Engineer: A glycine sits within a helix at this site, and with no side chain it leaves room for a binder to lie close. The target is an ANTAR domain-containing protein from Streptomyces, possibly just one domain of it: MSTDANTSATSMSATSTSAPAAGENEAVAELQGEVEQLRQAVWAHATVDQAIGVIVALGRLSPEAAWDVIRNASMHTNTKLRDVAQQIITFATTGDVPKEFRREIKRQMQREQESAARTTAEQ

The starting minibinder has 90 residues: DDDDDDDVDFLDFFFDEGEIIKHIKKVAAEREKNHREKIRPIEEKIEKVKDKNPEIVQLLQEKISLHTQQFLNFFKILLLVEKKIKKKKN

A model of the two together, with the target as the first chain:
């Protein structure tokens, strides 16, 4: 009952949605900003997310370990994350990627596989 | 045991294709569950405001769409890899 009395005058939804001026525009603008930030993040990470899926499958790794494979390969070769990820996707789809890239990904996957096996044995 | 093995097909890294497919399905199921748990609270918020706040509803629906796109990017590539593995077994 008291909650209903609050909504009779000042409920956040009533003010946020219908006001033509400041209050409603501010709430909508904040959510619009959240959506735009999410859109940019989804776009920026789309290639990396796909590459993580490839490494999960190829290395039988968790998504977190697959991310480490990609990140470590990027750092070790001074190659942008997105470019490493794109090469992983290209390899999975066409197979046409440089020899040194295949060697580097194999090394990083082996490191993560060995780390996972060590952790399981220590449990 | 030679560097020449580095020139082989990416899928030749695997010795047990059945275990790989099982792993793909396990990870896909976990990601689908996590996606549903992420979306559910947004859907509940939409139901609370859908008759009062059409612009907010539209923005929340876009948020769901973006989270779903992110999930589908990961899921789509897992399915492509699974298909390629099954094709190679033939």
């Amino acid at each position: 009952m008291s909650t209903d009395a609050n909504t009779s005058a000042t409920s956040m939804s009533a003010t946020s949605t219908s006001a033509p001026a400041a209050g409603e525009n501010e709430a909508v603008a904040e959510l619009q900003g959240e959506v735009e930030q999410l859109r940019q993040a989804v776009w920026a990470h789309a290639t990396v997310d796909q590459a993580i899926g490839v490494i999960v499958a190829l290395g039988r790794l968790s998504p977190e370990a697959a991310w480490d494979v990609i990140r470590n390969a990027s750092m070790h070769t001074n190659t942008k994350l997105r470019d490493v990820a794109q090469q992983i996707i290209t390899f999975a789809t066409t197979g046409d990627v440089p020899k040194e890239f295949r060697r580097e990904i194999k090394r990083q996957m082996q490191r993560e596989q060995e780390s996972a096996a060590r952790t399981t044995a220590e449990q | 045991d030679d560097d020449d093995d580095d020139d082989v097909d990416f899928l030749d890294f695997f010795f047990d294709e059945g275990e790989i497919i099982k792993h793909i399905k396990k990870v896909a199921a976990e990601r689908e569950k996590n996606h549903r748990e992420k979306i559910r609270p947004i859907e509940e918020k939409i139901e609370k405001v859908k008759d009062k706040n059409p612009e907010i509803v539209q923005l929340l629906q876009e948020k769901i769409s973006l989270h779903t796109q992110q999930f589908l990017n990961f899921f789509k590539i897992l399915l492509l890899v699974e298909k390629k593995i099954k094709k190679k077994k033939n």

How do they fit together?

Analyst: Every structure and outcome here is a computed prediction, and none has been confirmed by experiment. The binder's third helix runs along the target from V28 past V42 to that glycine, G53, and on to A92. Its second helix lies against target V56 and R60, while phenylalanines near its N-terminus meet L58, F91 and M109. This design is our first parent, and a mutant replaces the parent only by outperforming it.

Engineer: What does L60V+E62S+I77K do?

Analyst: The modelled interface deteriorates sharply, so the parent stays. In the parent, L60 rests on target L31, E62 forms a salt bridge with target R39, and I77 covers target Q50, G53 and V54. The mutant cannot be placed reliably. A shortened side chain, a missing acid or a charge on a largely nonpolar patch could each be responsible.

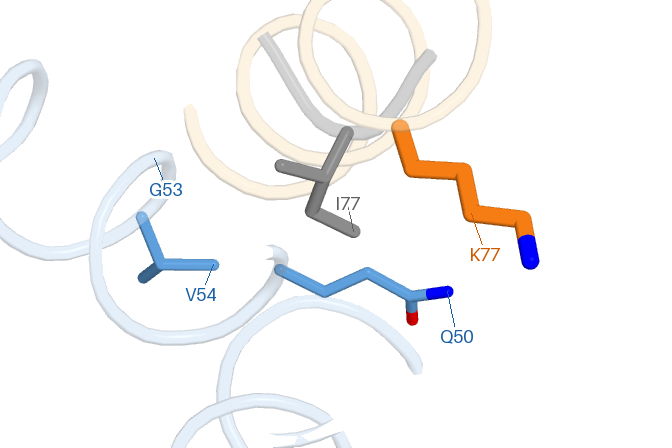
I77K, overlaid on the parent's pose near target Q50, G53 and V54, with the old side chain gray, the new one orange and target residues blue. Throughout, dashed lines are the polar contacts of just the one model drawn; the discussion ignores those that don't recur across predictions.

Engineer: And I77L alone?

Analyst: It is expected to be a stronger binder and becomes the parent. Leucine keeps target Q50 and V54, trading G53 for I89. The two side chains are equally large and nonpolar, so the benefit probably comes from shape, with leucine branching farther from the backbone.

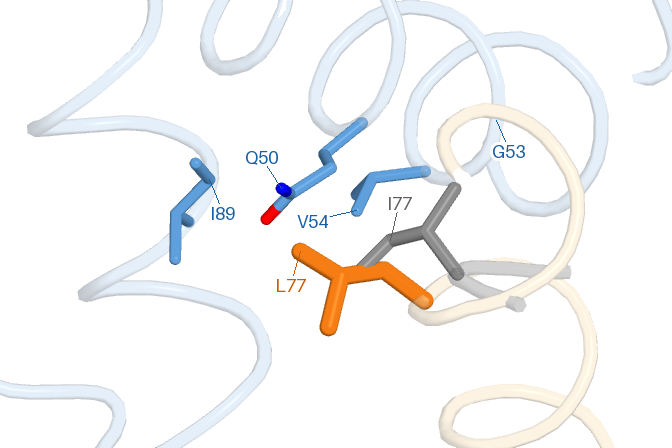
I77L beside target Q50, G53, V54 and I89.

Engineer: How about D7E+D9S+L66Q?

Analyst: The prediction hardly moves, and the parent stands. The substitutions in the first helix exchange a faint touch on target K99 for one on F91. Glutamine at binder position 66 lies against target L38 and R39 as leucine does, suggesting that this spot tolerates a polar tip.

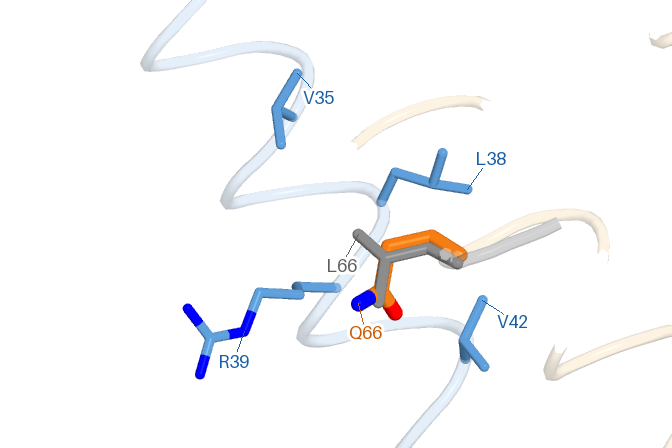
L66Q among target V35, L38, R39 and V42.

Engineer: What happens with K52S+I56A?

Analyst: The modelled interaction is about the same, so neither is kept. Binder position 52 has no lasting contact either way. Alanine gives up the hold of binder I56 on target V28 and only grazes L31, so that packing appears dispensable.

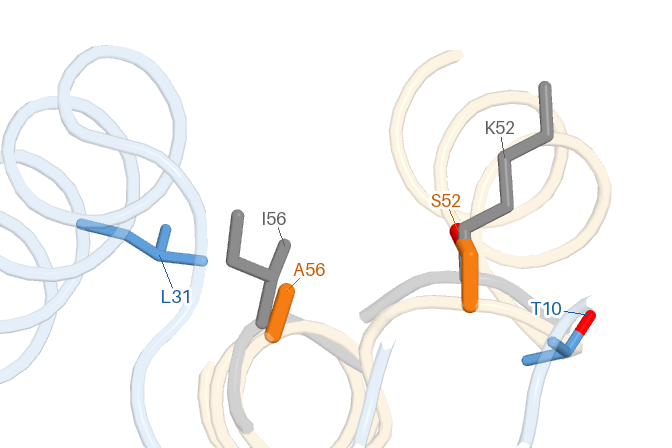
I56A and K52S, with the parent overlaid on the mutant's pose and target T10 and L31 drawn.

Engineer: What about H23Y, in the second helix?

Analyst: It underperforms in silico and is set aside. Histidine contacts target V56 and R60 and hydrogen-bonds to the backbone of L61. Tyrosine keeps R60 and that bond, adds contact with L61 and a bond to the S62 backbone, but leaves V56. The contacts do not readily explain the loss.

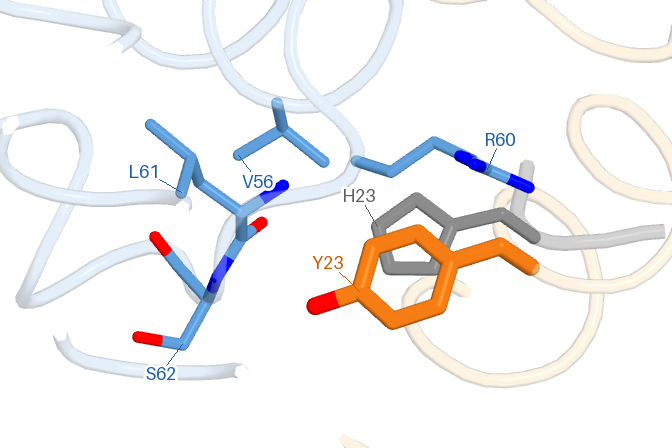
H23Y near target V56, R60, L61 and S62.

Engineer: How does D3N+E55L+L80V fare?

Analyst: It is level with the parent in silico and is not adopted. Binder position 3 loses a salt bridge to target K99. Position 55 keeps target V28 but no longer hydrogen-bonds to Q32, and position 80 withdraws from target T93 to brush A92. Binder N53 gains a hydrogen bond to target E24. These changes may be minor, or they may cancel.

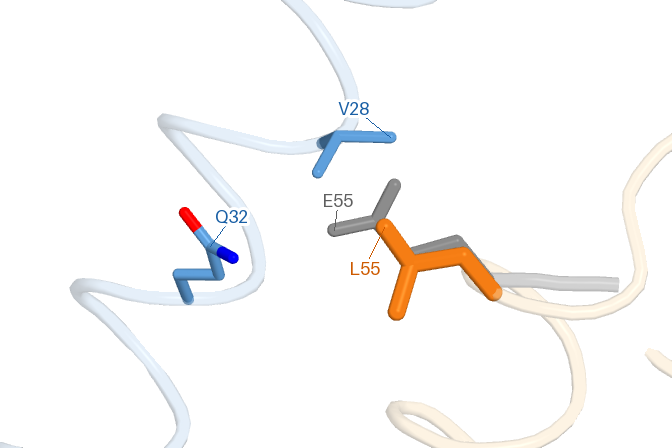
E55L next to target V28 and Q32.

Engineer: What comes of F13L+F74N?

Analyst: A predicted loss, leaving the parent in place. Binder F74 covers target I52, G53 and V56, whereas asparagine offers only a hydrogen bond to the D49 backbone. Position 13 shifts from target L58 to K106, and binder L77 loses I89, though V81 gains L58. I suspect the ring over the glycine is missed, but the substitutions come as a pair.

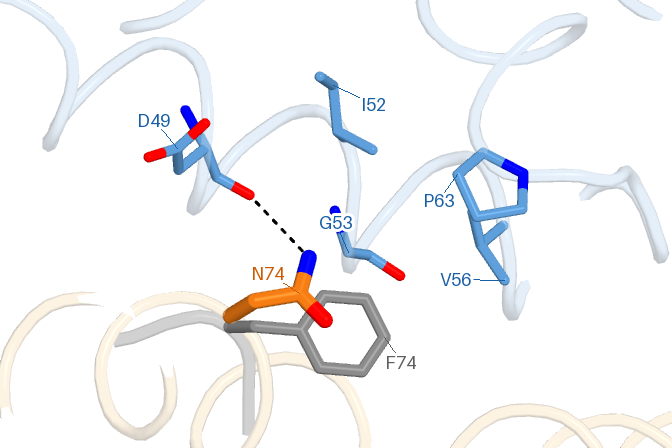
F74N with target D49, I52, G53, V56 and P63.

Engineer: And F13L+L80T?

Analyst: The modelled interface is essentially unchanged, as is our parent. L13 has no persistent contact in place of target L58, and T80 slips off target T93 to skim A92. Since F13L is tolerated here, suspicion for the previous loss falls more on F74N.

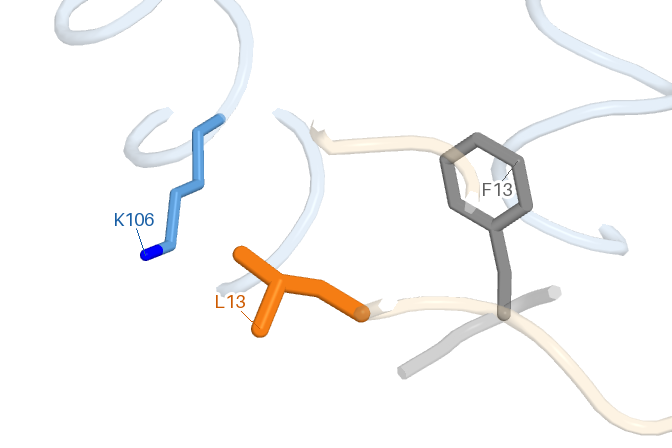
F13L near target K106, with the parent overlaid on the mutant's pose.

Engineer: What does I20S+H23Y+N73F give?

Analyst: The modelled interface improves, and this becomes the parent. Binder N73 touches only target A46, but phenylalanine spreads across V42, W43, A46 and Q50, plausibly burying more nonpolar surface. S20 stays against target R60, and Y23 again bonds to the L61 and S62 backbone. Binder Q69 gains target W43 and V8 gains R102, while L77 loses I89 and L80 loses T93. Since H23Y alone is a predicted loss, its companions probably supply the gain or change how tyrosine fits.

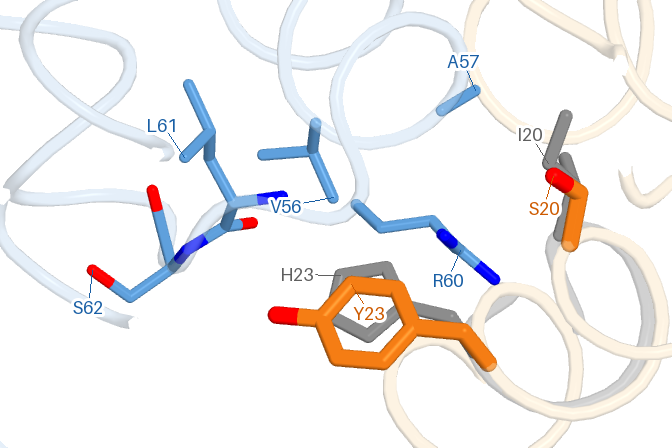
H23Y and I20S beside target V56, A57, R60, L61 and S62.

Engineer: What if histidine returns, in Y23H+K38R+V81I?

Analyst: That is expected to be a weaker binder, so we keep the parent. Histidine regains target V56 but loses the bond to S62. Binder position 38 stays clear of the target, and position 81 contacts target V54 and A57 either way. The binder also loses its V8 and Q69 contacts, while L80 regains target T93. Tyrosine may suit this background better, though the other substitutions cloud the comparison.

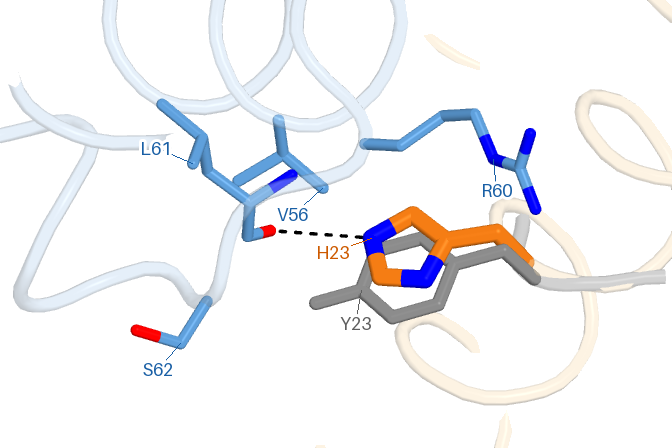
Y23H against target V56, R60, L61 and S62.

Engineer: How does F13D+Q70Y compare?

Analyst: It shows a large predicted loss and is dropped. In this parent, F13 nestles among target L58, F91, K106 and M109, and aspartate replaces all that with a salt bridge to K106. Y70 leaves target V42 to touch and hydrogen-bond with D49. The whole pose shifts, perhaps because of a charge at the nonpolar patch, the bulk at position 70, or both.

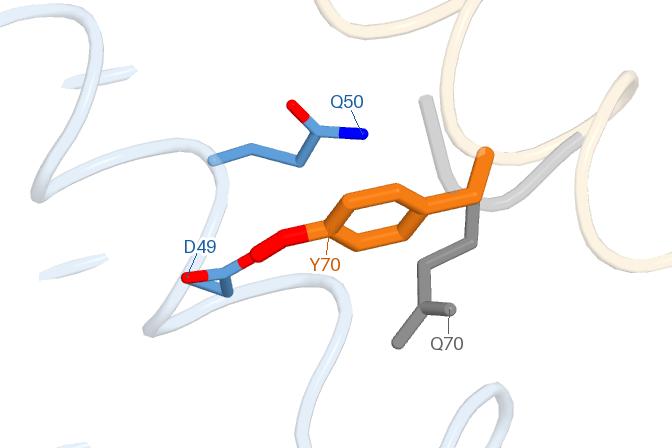
Q70Y near target D49 and Q50, with the parent overlaid on the mutant's pose.

Engineer: What about K84E by itself?

Analyst: The modelled interaction gets much weaker, and lysine stays. Binder K84 hydrogen-bonds to the backbone of target A92 and T93, while glutamate finds no stable partner. Lysine can donate to backbone carbonyls and a carboxylate cannot, which likely explains the loss. Binder V81 also loses target V54, and V8 loses R102.

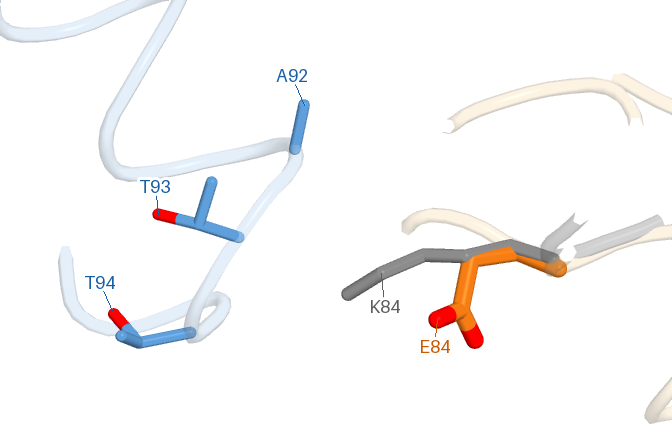
K84E by target A92, T93 and T94.

Engineer: And E19G+L80F?

Analyst: It underperforms the parent in silico and is not carried forward. Binder position 19 only grazes target R60 in either form. F80 settles onto target T93, and binder D16 gains a salt bridge with R60, so the contacts do not account for the result. Glycine might destabilize the binder's second helix.

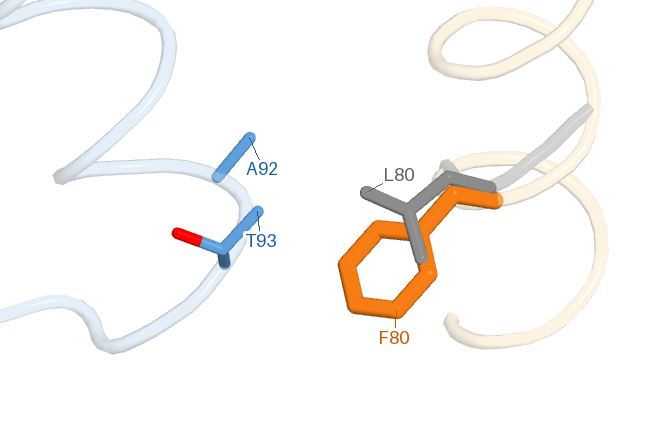
L80F beside target A92 and T93.

Engineer: What is the result of F13L+Y23F+Q70V?

Analyst: The modelled interface deteriorates greatly, so the parent holds. L13 lets go of the patch around target L58 and F91. F23 touches target V56, R60 and L61 but lacks the hydroxyl for backbone bonding. V70 keeps target V42, yet binder F73 loses it and Q69 loses W43. With several regions disturbed, no single substitution can be blamed.

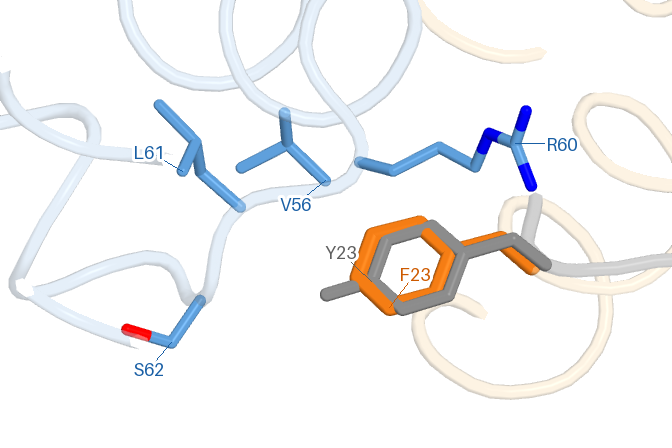
Y23F with target V56, R60, L61 and S62.

Engineer: How about F10Q+L80Y?

Analyst: We expect a weaker binder and retain the parent. Binder F10 lies on target L58, F91 and A92, but glutamine makes no lasting contact, and nearby F13 loses target F91 and M109. Y80 meets target T93 and bonds to its backbone. That and gains elsewhere apparently fail to offset the loosened aromatic cluster, although bulk at position 80 could itself carry a cost.

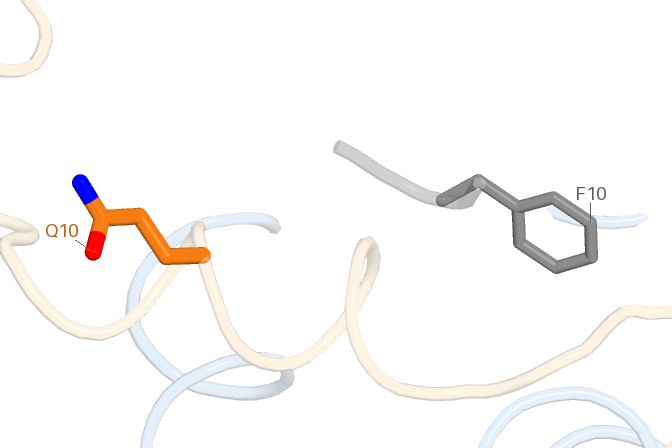
F10Q, with the parent overlaid on the mutant's pose and no target residue near enough to draw.

Engineer: What does L77Y do?

Analyst: It makes no appreciable difference in silico, so leucine remains. Tyrosine keeps target Q50 and V54 and extends to I89 and T93. There seems to be room for a ring, but the wider contact brings no predicted benefit.

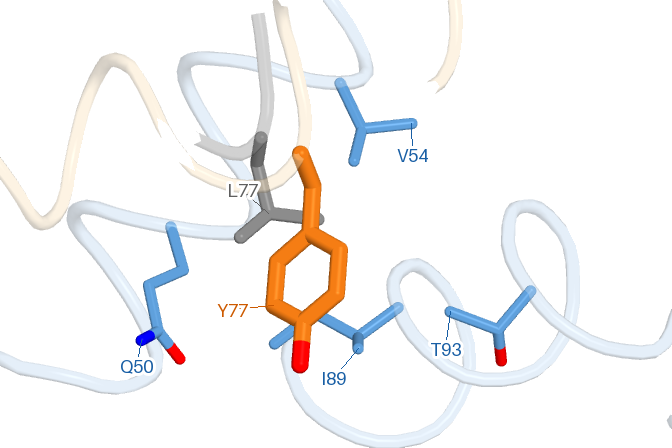
L77Y among target Q50, V54, I89 and T93.

Engineer: And L60V on its own?

Analyst: The predicted loss is large, and the parent is kept. Binder L60 rests against target L31, but with valine the model finds no dependable arrangement. Valine is shorter and less favorable in helices, so reach or local structure may suffer. This substitution could have been enough to undo the first mutant too.

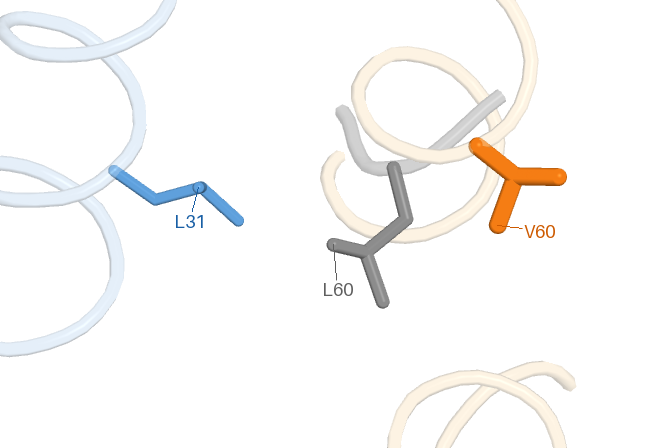
L60V near target L31, overlaid on the parent's pose.

Engineer: What about D7E+V8Y+Q70N?

Analyst: It underperforms badly in silico and is discarded. Binder position 7 stays off the target. V8 touches target R102 and K106 and bonds to R102 through its backbone, all of which Y8 loses. The shorter N70 only skims target V42, A46 and Q50, while binder Q69 and F73 both lose W43. Either region could be the cause.

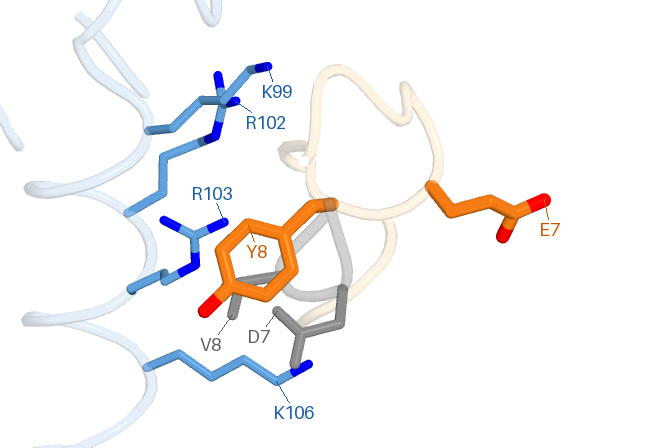
V8Y and D7E near target K99, R102, R103 and K106.

Engineer: How does F14V+Q70K do?

Analyst: The modelled interaction gets stronger, making this the parent. K70 keeps glutamine's contact with target V42 and adds a salt bridge to D49, a natural fit for a long nonpolar stem with a positive tip. V14 retreats to a light touch on target L58, while binder V81 gains L58, F10 gains V54 and V8 loses its packing against R102. The salt bridge is an appealing explanation, but neither substitution is tried alone.

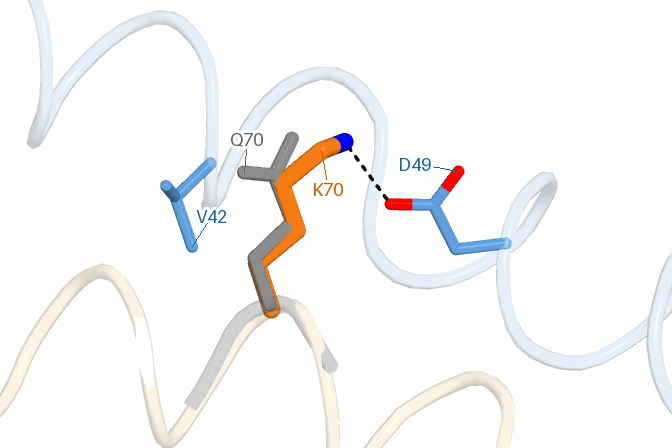
Q70K with target V42 and D49.

Engineer: Which design is best overall?

Analyst: That one, carrying F14V+I20S+H23Y+Q70K+N73F+I77L. Its interface is predicted with confidence, and it is expected to be a much stronger binder than the starting design. Its sequence is: DDDDDDDVDFLDFVFDEGESIKYIKKVAAEREKNHREKIRPIEEKIEKVKDKNPEIVQLLQEKISLHTQKFLFFFKLLLLVEKKIKKKKN

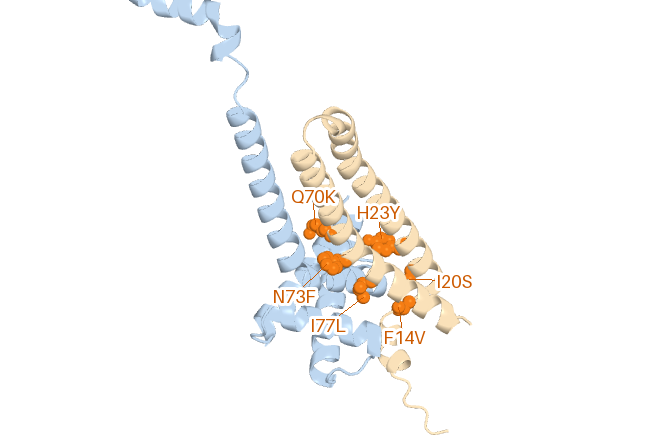
The final complex, with the target pale blue, the binder pale orange and side chains that differ from the start as orange spheres.

Engineer: So what does this target want from a binder?

Analyst: The predictions favor a long helix with well-fitted nonpolar side chains. The clearest evidence, from single substitutions, supports leucine at binder position 60 against target L31, leucine or tyrosine at 77 beside target Q50 and V54, and lysine at 84 for the backbone of target A92 and T93.

With less certainty, because they come from combined substitutions, the predictions favor F73 across target V42, W43 and A46, F74 over target G53, and K70 reaching past target V42 to D49. Off that helix, binder F10 and F13 cover the patch around target L58 and F91. Y23 bonds to the target's L61 and S62 backbone, but is favored only in the background containing S20 and F73.

Avoid valine at binder position 60 and glutamate at 84. Be wary of polar replacements for the rings at 10, 13 and 74, and of tyrosine, valine or asparagine at 70, each seen only in a mutant with a large predicted loss. Positions 55, 56 and 66 look more forgiving, and extra contacts alone do not guarantee a predicted gain.